# Mutating an antibody Fv against the ALT2 flavodoxin-like domain

The target is the flavodoxin-like domain of bifunctional cytochrome P450/NADPH--P450 reductase ALT2 from Alternaria alternata.

Target sequence: LAIVHASNSGTSEALAGLLASNAVDRGLGVKSISVANDIVEKLPRDVPVVIITASYNGEPSRNAADFVSWLKSTKQHELEGVRYAVFGCGHRDWASSLFAVPKLIDSLLSTNGAEQIAQMGTSDTGGSTDIYSDFEDWTTKFL

Starting Fv, numbered sequentially along each chain: VH: QVQLVQSGAEVKKPGASVKVSCKASGYTFIDFATHWVRQAPGQGLEWMGYIYLKKGETKYNEKFKGKATMTSDTSASTAYMELSSLRSDDTAVYYCARTAEYKRSFAYWGQGTTVTVSS VL: DIVMTQSPSTLSASVGDRVTITCKASQSISFLLAWYQQKPGKAPKLLISDASTLQSGVPSRFSGSGSGTEFTLTISSLQPDDFATYFCQQHFKYPFTFGQGTKLEIK

Predicted starting complex, target first:
Amino acid sequence: LAIVHASNSGTSEALAGLLASNAVDRGLGVKSISVANDIVEKLPRDVPVVIITASYNGEPSRNAADFVSWLKSTKQHELEGVRYAVFGCGHRDWASSLFAVPKLIDSLLSTNGAEQIAQMGTSDTGGSTDIYSDFEDWTTKFL
Amino acid sequence: QVQLVQSGAEVKKPGASVKVSCKASGYTFIDFATHWVRQAPGQGLEWMGYIYLKKGETKYNEKFKGKATMTSDTSASTAYMELSSLRSDDTAVYYCARTAEYKRSFAYWGQGTTVTVSS
Amino acid sequence: DIVMTQSPSTLSASVGDRVTITCKASQSISFLLAWYQQKPGKAPKLLISDASTLQSGVPSRFSGSGSGTEFTLTISSLQPDDFATYFCQQHFKYPFTFGQGTKLEIK
Repeated sequence: LAIVHASNSGTSEALAGLLASNAVDRGLGVKSISVANDIVEKLPRDVPVVIITASYNGEPSRNAADFVSWLKSTKQHELEGVRYAVFGCGHRDWASSLFAVPKLIDSLLSTNGAEQIAQMGTSDTGGSTDIYSDFEDWTTKFL
Repeated sequence: QVQLVQSGAEVKKPGASVKVSCKASGYTFIDFATHWVRQAPGQGLEWMGYIYLKKGETKYNEKFKGKATMTSDTSASTAYMELSSLRSDDTAVYYCARTAEYKRSFAYWGQGTTVTVSS
Repeated sequence: DIVMTQSPSTLSASVGDRVTITCKASQSISFLLAWYQQKPGKAPKLLISDASTLQSGVPSRFSGSGSGTEFTLTISSLQPDDFATYFCQQHFKYPFTFGQGTKLEIK
């Protein structure tokens, strides 16, 4: 399992830590935990990749900007062999543009040959639970 | 205003059962999990579990599986916790709690229900 | 289960003092730590979430810091109303766990 995270607030990093801890409890190996900009052109094909991101006024976090730009430049079939799932963090201050970046990443990965292993997860913030509980529920579907 | 109002103190004999209630107001009851926390006399706090209607979930701390049963009545906006086969070491104050919005910290607490188990 | 260890167990201080209470986690909990104040006969009151986010209505003399495994609660100028027991709690992973408490006594 490889985990990729990006946010301005550190929330995606906390979720990455939570996933890593839960994966180990389930007896799964965690190959890496990486900031999105640090894995430009380096998505692994030997393990599934979980990508945890947020939108800030419709734009990627600072530490995902290069990663998103790279994905936009990829060609058909370039990402074949990549298996992935995307989780979109809600940001309360940017309600009008929630999930724009996670949706874009999900679409670009699929369009360029990667295989989605679970539908994109989100935290909808309808007042029911917090983002950490929504994330855990989503990861339970594929761990 | 969010409020959690619990049922009154209980005195029970060993082997009996008790059912503590927690009536919620000021928010949409099904939208938040109701958590239960106990505090034995002179001791710290222990998380017992939650019930969460919107997801149809109940989660228990392993320590309290088989001891506690958490239920609810949505029409009354009320959560319940039943303790079975009471022993003297079940003597404690039992709180219900609700999380802060978007977090798993407990921003709202009931006033507590003292359960005393004595011979 | 993640063990939360507070220090000191009891702290005596005077009005106006700066006091610090420490909480250690047995594994990383990121910044997902809360602090509570509890007075005798009352329910706990949330002071701080996410290590450093002050709850609405809590006086600004309270502050929190830390991440990973070490966290602190600081009261910058102790007031008589601050006599209480303080608990930390990790809200990172179930089962949620609390520190054993720190009793703050005012001289």

All structures and binding outcomes here are computed predictions, not measurements.

## Light F31H

The candidate containing light F31H is predicted to bind more loosely than the starting design. In CDR-L1, phenylalanine rests against target G10 and A14, whereas histidine only grazes the area. These small helix residues probably suit a nonpolar ring better than a polar one. The start remains the running best.

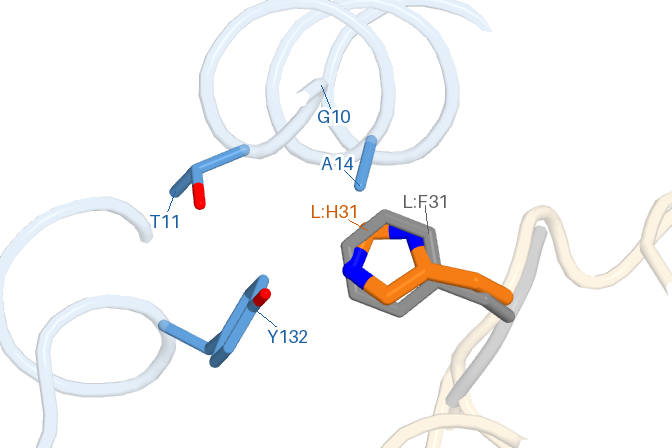
Light F31H beside target G10, T11, A14 and Y132, with the old side chain gray, the new one orange and target residues blue. These views use one predicted model apiece and draw its polar contacts as dashes; the text counts only contacts that most of the models share.

## Heavy D31E, F32Y and K103S

The heavy D31E, F32Y and K103S variant is thought to be less able to bind, and is dropped. Heavy positions 31 (CDR-H1) and 103 (CDR-H3) lose faint contacts with target S128 and D130 respectively, while heavy 32 still just brushes S128. Heavy R104 also loses its salt bridge to target D130, but no single mutation can be blamed.

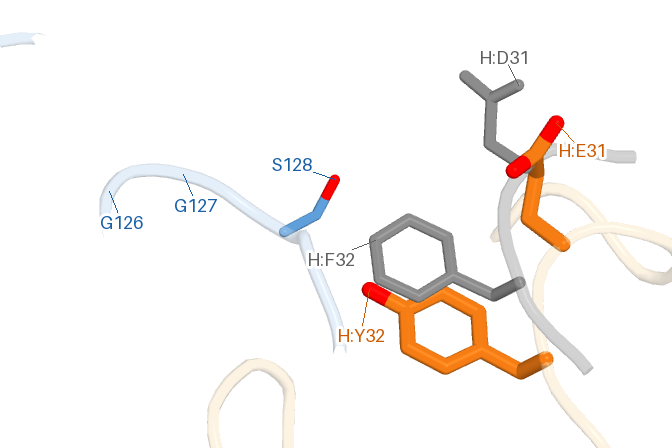
Heavy F32Y and D31E near target G126, G127 and S128.

## Heavy G56D, E57Q and E101P; light F92W

Heavy G56D, E57Q and E101P with light F92W likely make a tighter binder than the running best. In CDR-H2, heavy E57 places a negative charge beside target D137. Neutral glutamine replaces that probable repulsion with a hydrogen bond. In CDR-L3, the larger light W92 keeps phenylalanine's packing against target G17 and L18 and extends to A14.

Heavy D56 makes no lasting contact, and heavy P101 only skims target G127. The glutamine and tryptophan are therefore the most plausible contributors, though neither is tested alone. All four mutations carry forward.

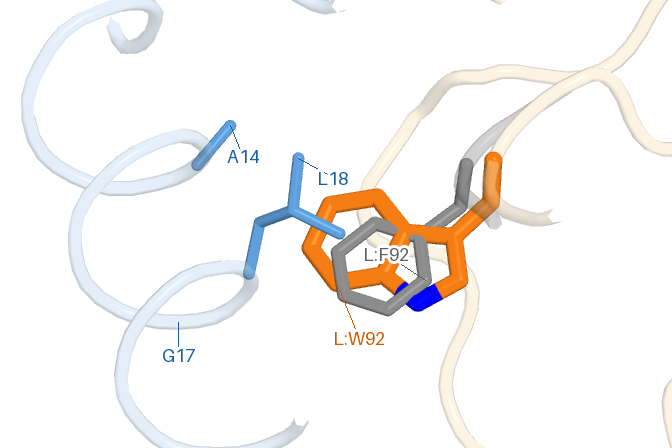
Light F92W beside target A14, G17 and L18.

## Light S30Y

Against the running best, light S30Y is predicted to give a better binder. Serine at this CDR-L1 position scarcely reaches target A14, while tyrosine lies across E13, A14 and G17. Alanine and glycine leave the helix surface open, which probably makes room for a broad ring. The mutation is kept.

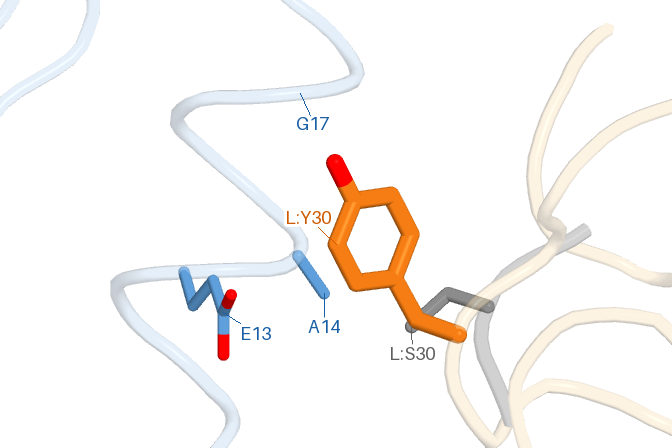
Light S30Y beside target E13, A14 and G17.

## Heavy K55R and Y102G; light Y30S and W92F

The sequence containing heavy K55R and Y102G with light Y30S and W92F is expected to bind more loosely. Heavy R55 retains lysine's salt bridges to target D134 and D137 and adds contact with S133. However, glycine at heavy 102 gives up tyrosine's packing along target T125–G127, and the light-chain reversions reduce contact with the helix around target A14. The lost aromatic surface may outweigh any gain from arginine. The running best stands.

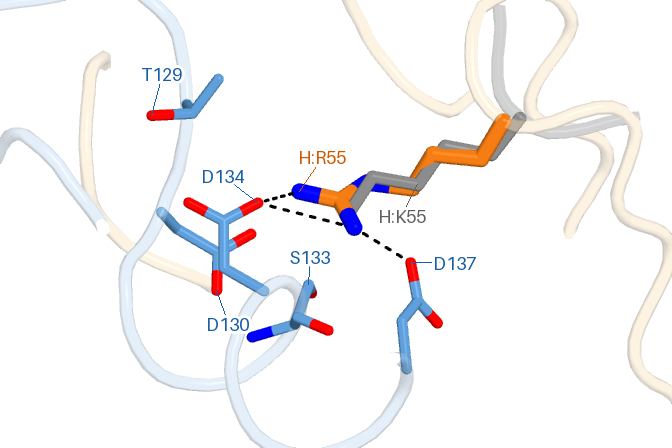
Heavy K55R near target S133, D134 and D137.

## Heavy Y52D and R104Y; light Y30I and L32F

The variant with heavy Y52D and R104Y plus light Y30I and L32F is modelled as far less able to bind, and is discarded. It cannot be placed reliably on the target, so its new contacts are unknown. In the running best, heavy R104 forms salt bridges with target D130 and E136, light Y30 covers the helix, and light L32 meets target Y132. Removing a positive charge and adding a negative one near an acidic surface may contribute.

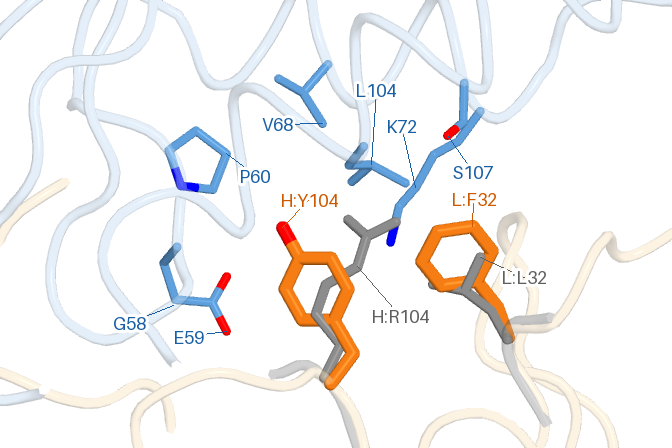
Heavy R104Y and light L32F, with the old binder laid onto the new pose and target residues including E59, P60, V68 and K72 drawn.

## Heavy K54I; light Q27L and K93Q

Heavy K54I with light Q27L and K93Q likely makes a looser binder than the running best. In CDR-L3, light Q93 still touches target L18 and hydrogen-bonds to S21, but lacks lysine's salt bridge to D25. Heavy 54 loses a marginal contact with target S128, and light 27 has no stable contact either way. The missing charge pair is a plausible cause, and the candidate is set aside.

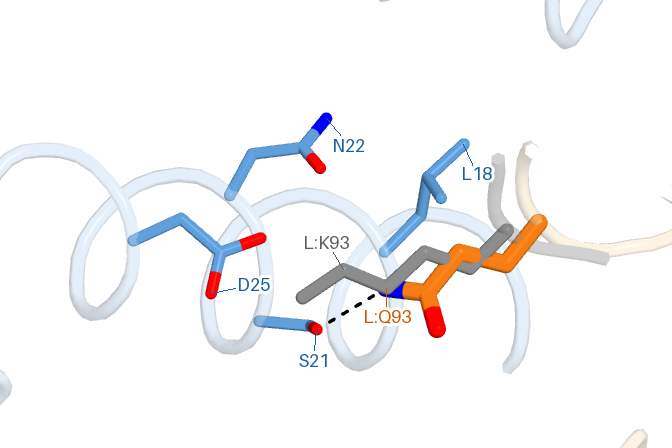
Light K93Q beside target L18, S21, N22 and D25.

## Light Q27Y

Against the running best, light Q27Y is predicted to leave binding about unchanged. Neither side chain at this CDR-L1 position settles against the target, so the added ring apparently has nothing to cover. The mutation is not kept.

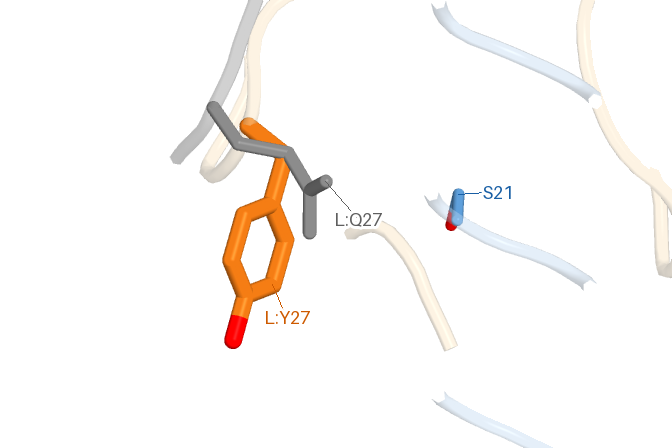
Light Q27Y with target S21.

## Heavy Y52H and S105I; light Q55E

The candidate containing heavy Y52H and S105I with light Q55E is computed to bind more tightly. None of the new residues, in CDR-H2, CDR-H3 and CDR-L2 respectively, holds a contact with the target. Heavy 52 stops brushing target T129, and heavy K55 loses its salt bridge to target D134. The contacts do not explain the improvement. All three mutations join the running best.

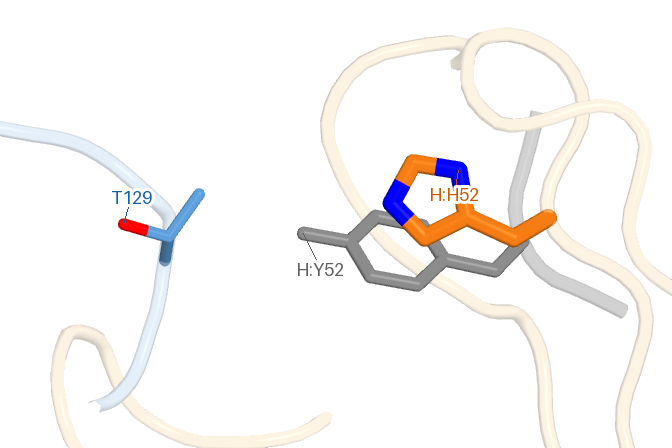
Heavy Y52H with target T129.

## Heavy Y102R

The heavy Y102R variant is thought to be about as able to bind as the running best. Tyrosine in CDR-H3 hydrogen-bonds to target R92 and lies against it and T125–G127. Arginine keeps the packing at target T125 and hydrogen-bonds to its backbone, which may compensate for the narrower coverage. Tyrosine stays.

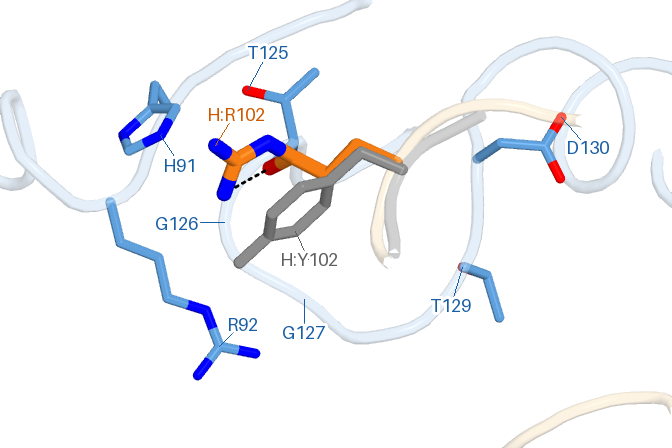
Heavy Y102R near target R92, T125, G126 and G127.

## Heavy Q57S; light Y30S and W92F

Heavy Q57S with light Y30S and W92F likely loosens binding relative to the running best. The shorter heavy S57 loses the hydrogen bond to target D137. Light S30 retains only target A14, and light F92 lacks the ring NH that lets tryptophan hydrogen-bond to that residue's backbone. Any of these losses could matter, and none of the mutations is retained.

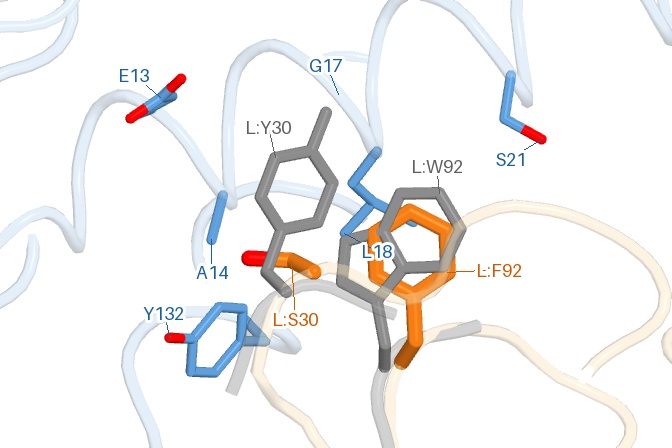
Light W92F and Y30S near target E13, A14, G17 and L18.

## Heavy F32N and Y102N; light F31S and W92H

Against the running best, heavy F32N and Y102N with light F31S and W92H are predicted to give a far poorer binder. No dependable bound structure emerges. The original heavy-chain rings cover the target's T125–S128 loop, and the light-chain rings cover its G10–L18 helix. Smaller, more polar replacements probably remove too much packing at once. The candidate is dropped.

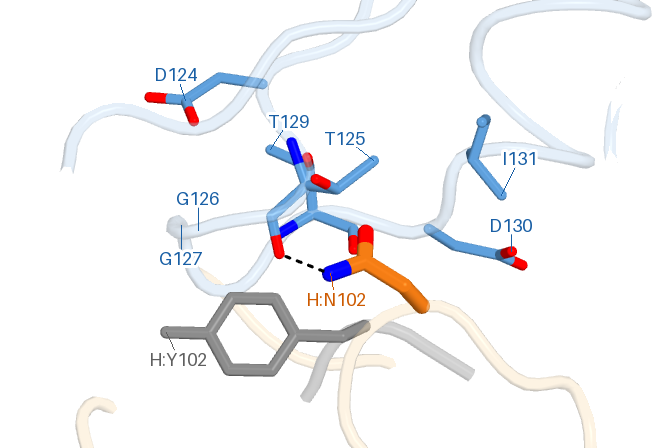
Heavy Y102N with target residues including T125, G126 and G127.

## Heavy H52Y and Y102R; light Y30S and W92F

The sequence containing heavy H52Y and Y102R with light Y30S and W92F is expected to bind more loosely, and is not kept. Heavy Y52 gains packing against target T129, while heavy R102 loses tyrosine's loop packing and sits near the like charge of target R92. The light-chain reversions again shed helix contacts. Heavy Y102R alone changes little, and every candidate with this pair of reversions fares worse, so they are reasonable suspects.

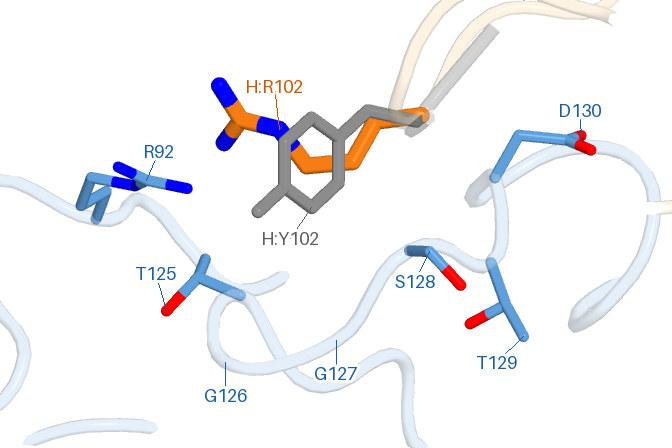
Heavy Y102R near target R92 and the T125–D130 loop.

## Heavy F32T; light K93R and Y94H

The variant with heavy F32T plus light K93R and Y94H is modelled as far less able to bind. Heavy T32 only grazes target S128, where phenylalanine packs. Light R93 keeps the links to target S21 and D25 but trades L18 packing for a hydrogen bond to N22. Light 94 remains marginal at target E136. Lost packing may contribute, though these modest changes do not fully explain so large a drop. The running best is unchanged.

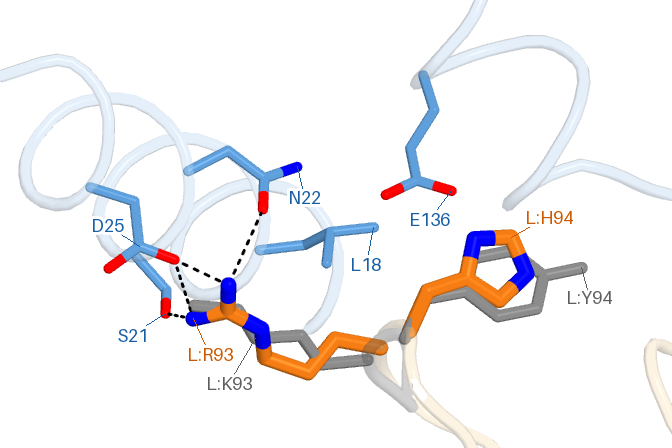
Light K93R and Y94H near target L18, S21, N22, D25 and E136.

## Final design: heavy Y52H, G56D, E57Q, E101P and S105I; light S30Y, Q55E and F92W

The overall best design carries these eight mutations. It is predicted to bind far better than the start, with a confidently modelled interface.

Final sequence: VH: QVQLVQSGAEVKKPGASVKVSCKASGYTFIDFATHWVRQAPGQGLEWMGYIHLKKDQTKYNEKFKGKATMTSDTSASTAYMELSSLRSDDTAVYYCARTAPYKRIFAYWGQGTTVTVSS VL: DIVMTQSPSTLSASVGDRVTITCKASQSIYFLLAWYQQKPGKAPKLLISDASTLESGVPSRFSGSGSGTEFTLTISSLQPDDFATYFCQQHWKYPFTFGQGTKLEIK

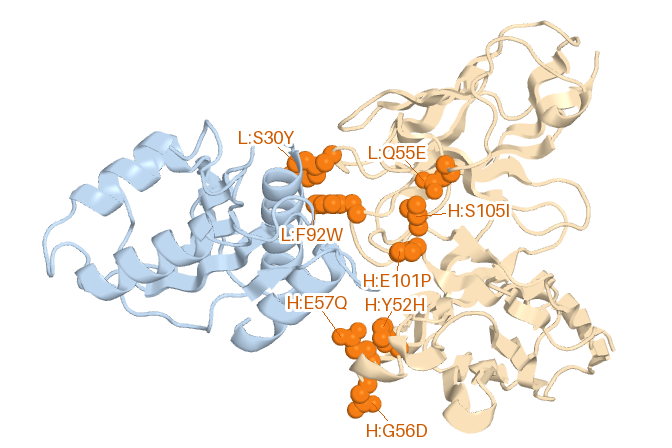
The whole final complex, with the target pale blue, the binder pale orange and side chains that differ from the start as orange spheres.

Along the target's G10–L18 helix, the predictions favor broad aromatic side chains: light Y30, F31 and W92, the first two supported by single mutations. Around them, light K93 pairs with target D25 while packing against L18, and nonpolar light L32 meets target Y132.

At the acidic patch, the favored design has positive heavy K55 and R104 facing target D137 and E136 respectively, with neutral heavy Q57 hydrogen-bonding to D137. Heavy F32 and Y102 cover the target's T125–S128 loop, although arginine serves about as well at heavy 102.

The predictions argue against placing a negative charge beside target D137, removing the positive charges at heavy 104 or light 93, or shrinking the interface rings. Most of these cautions are inferred from mutations made together.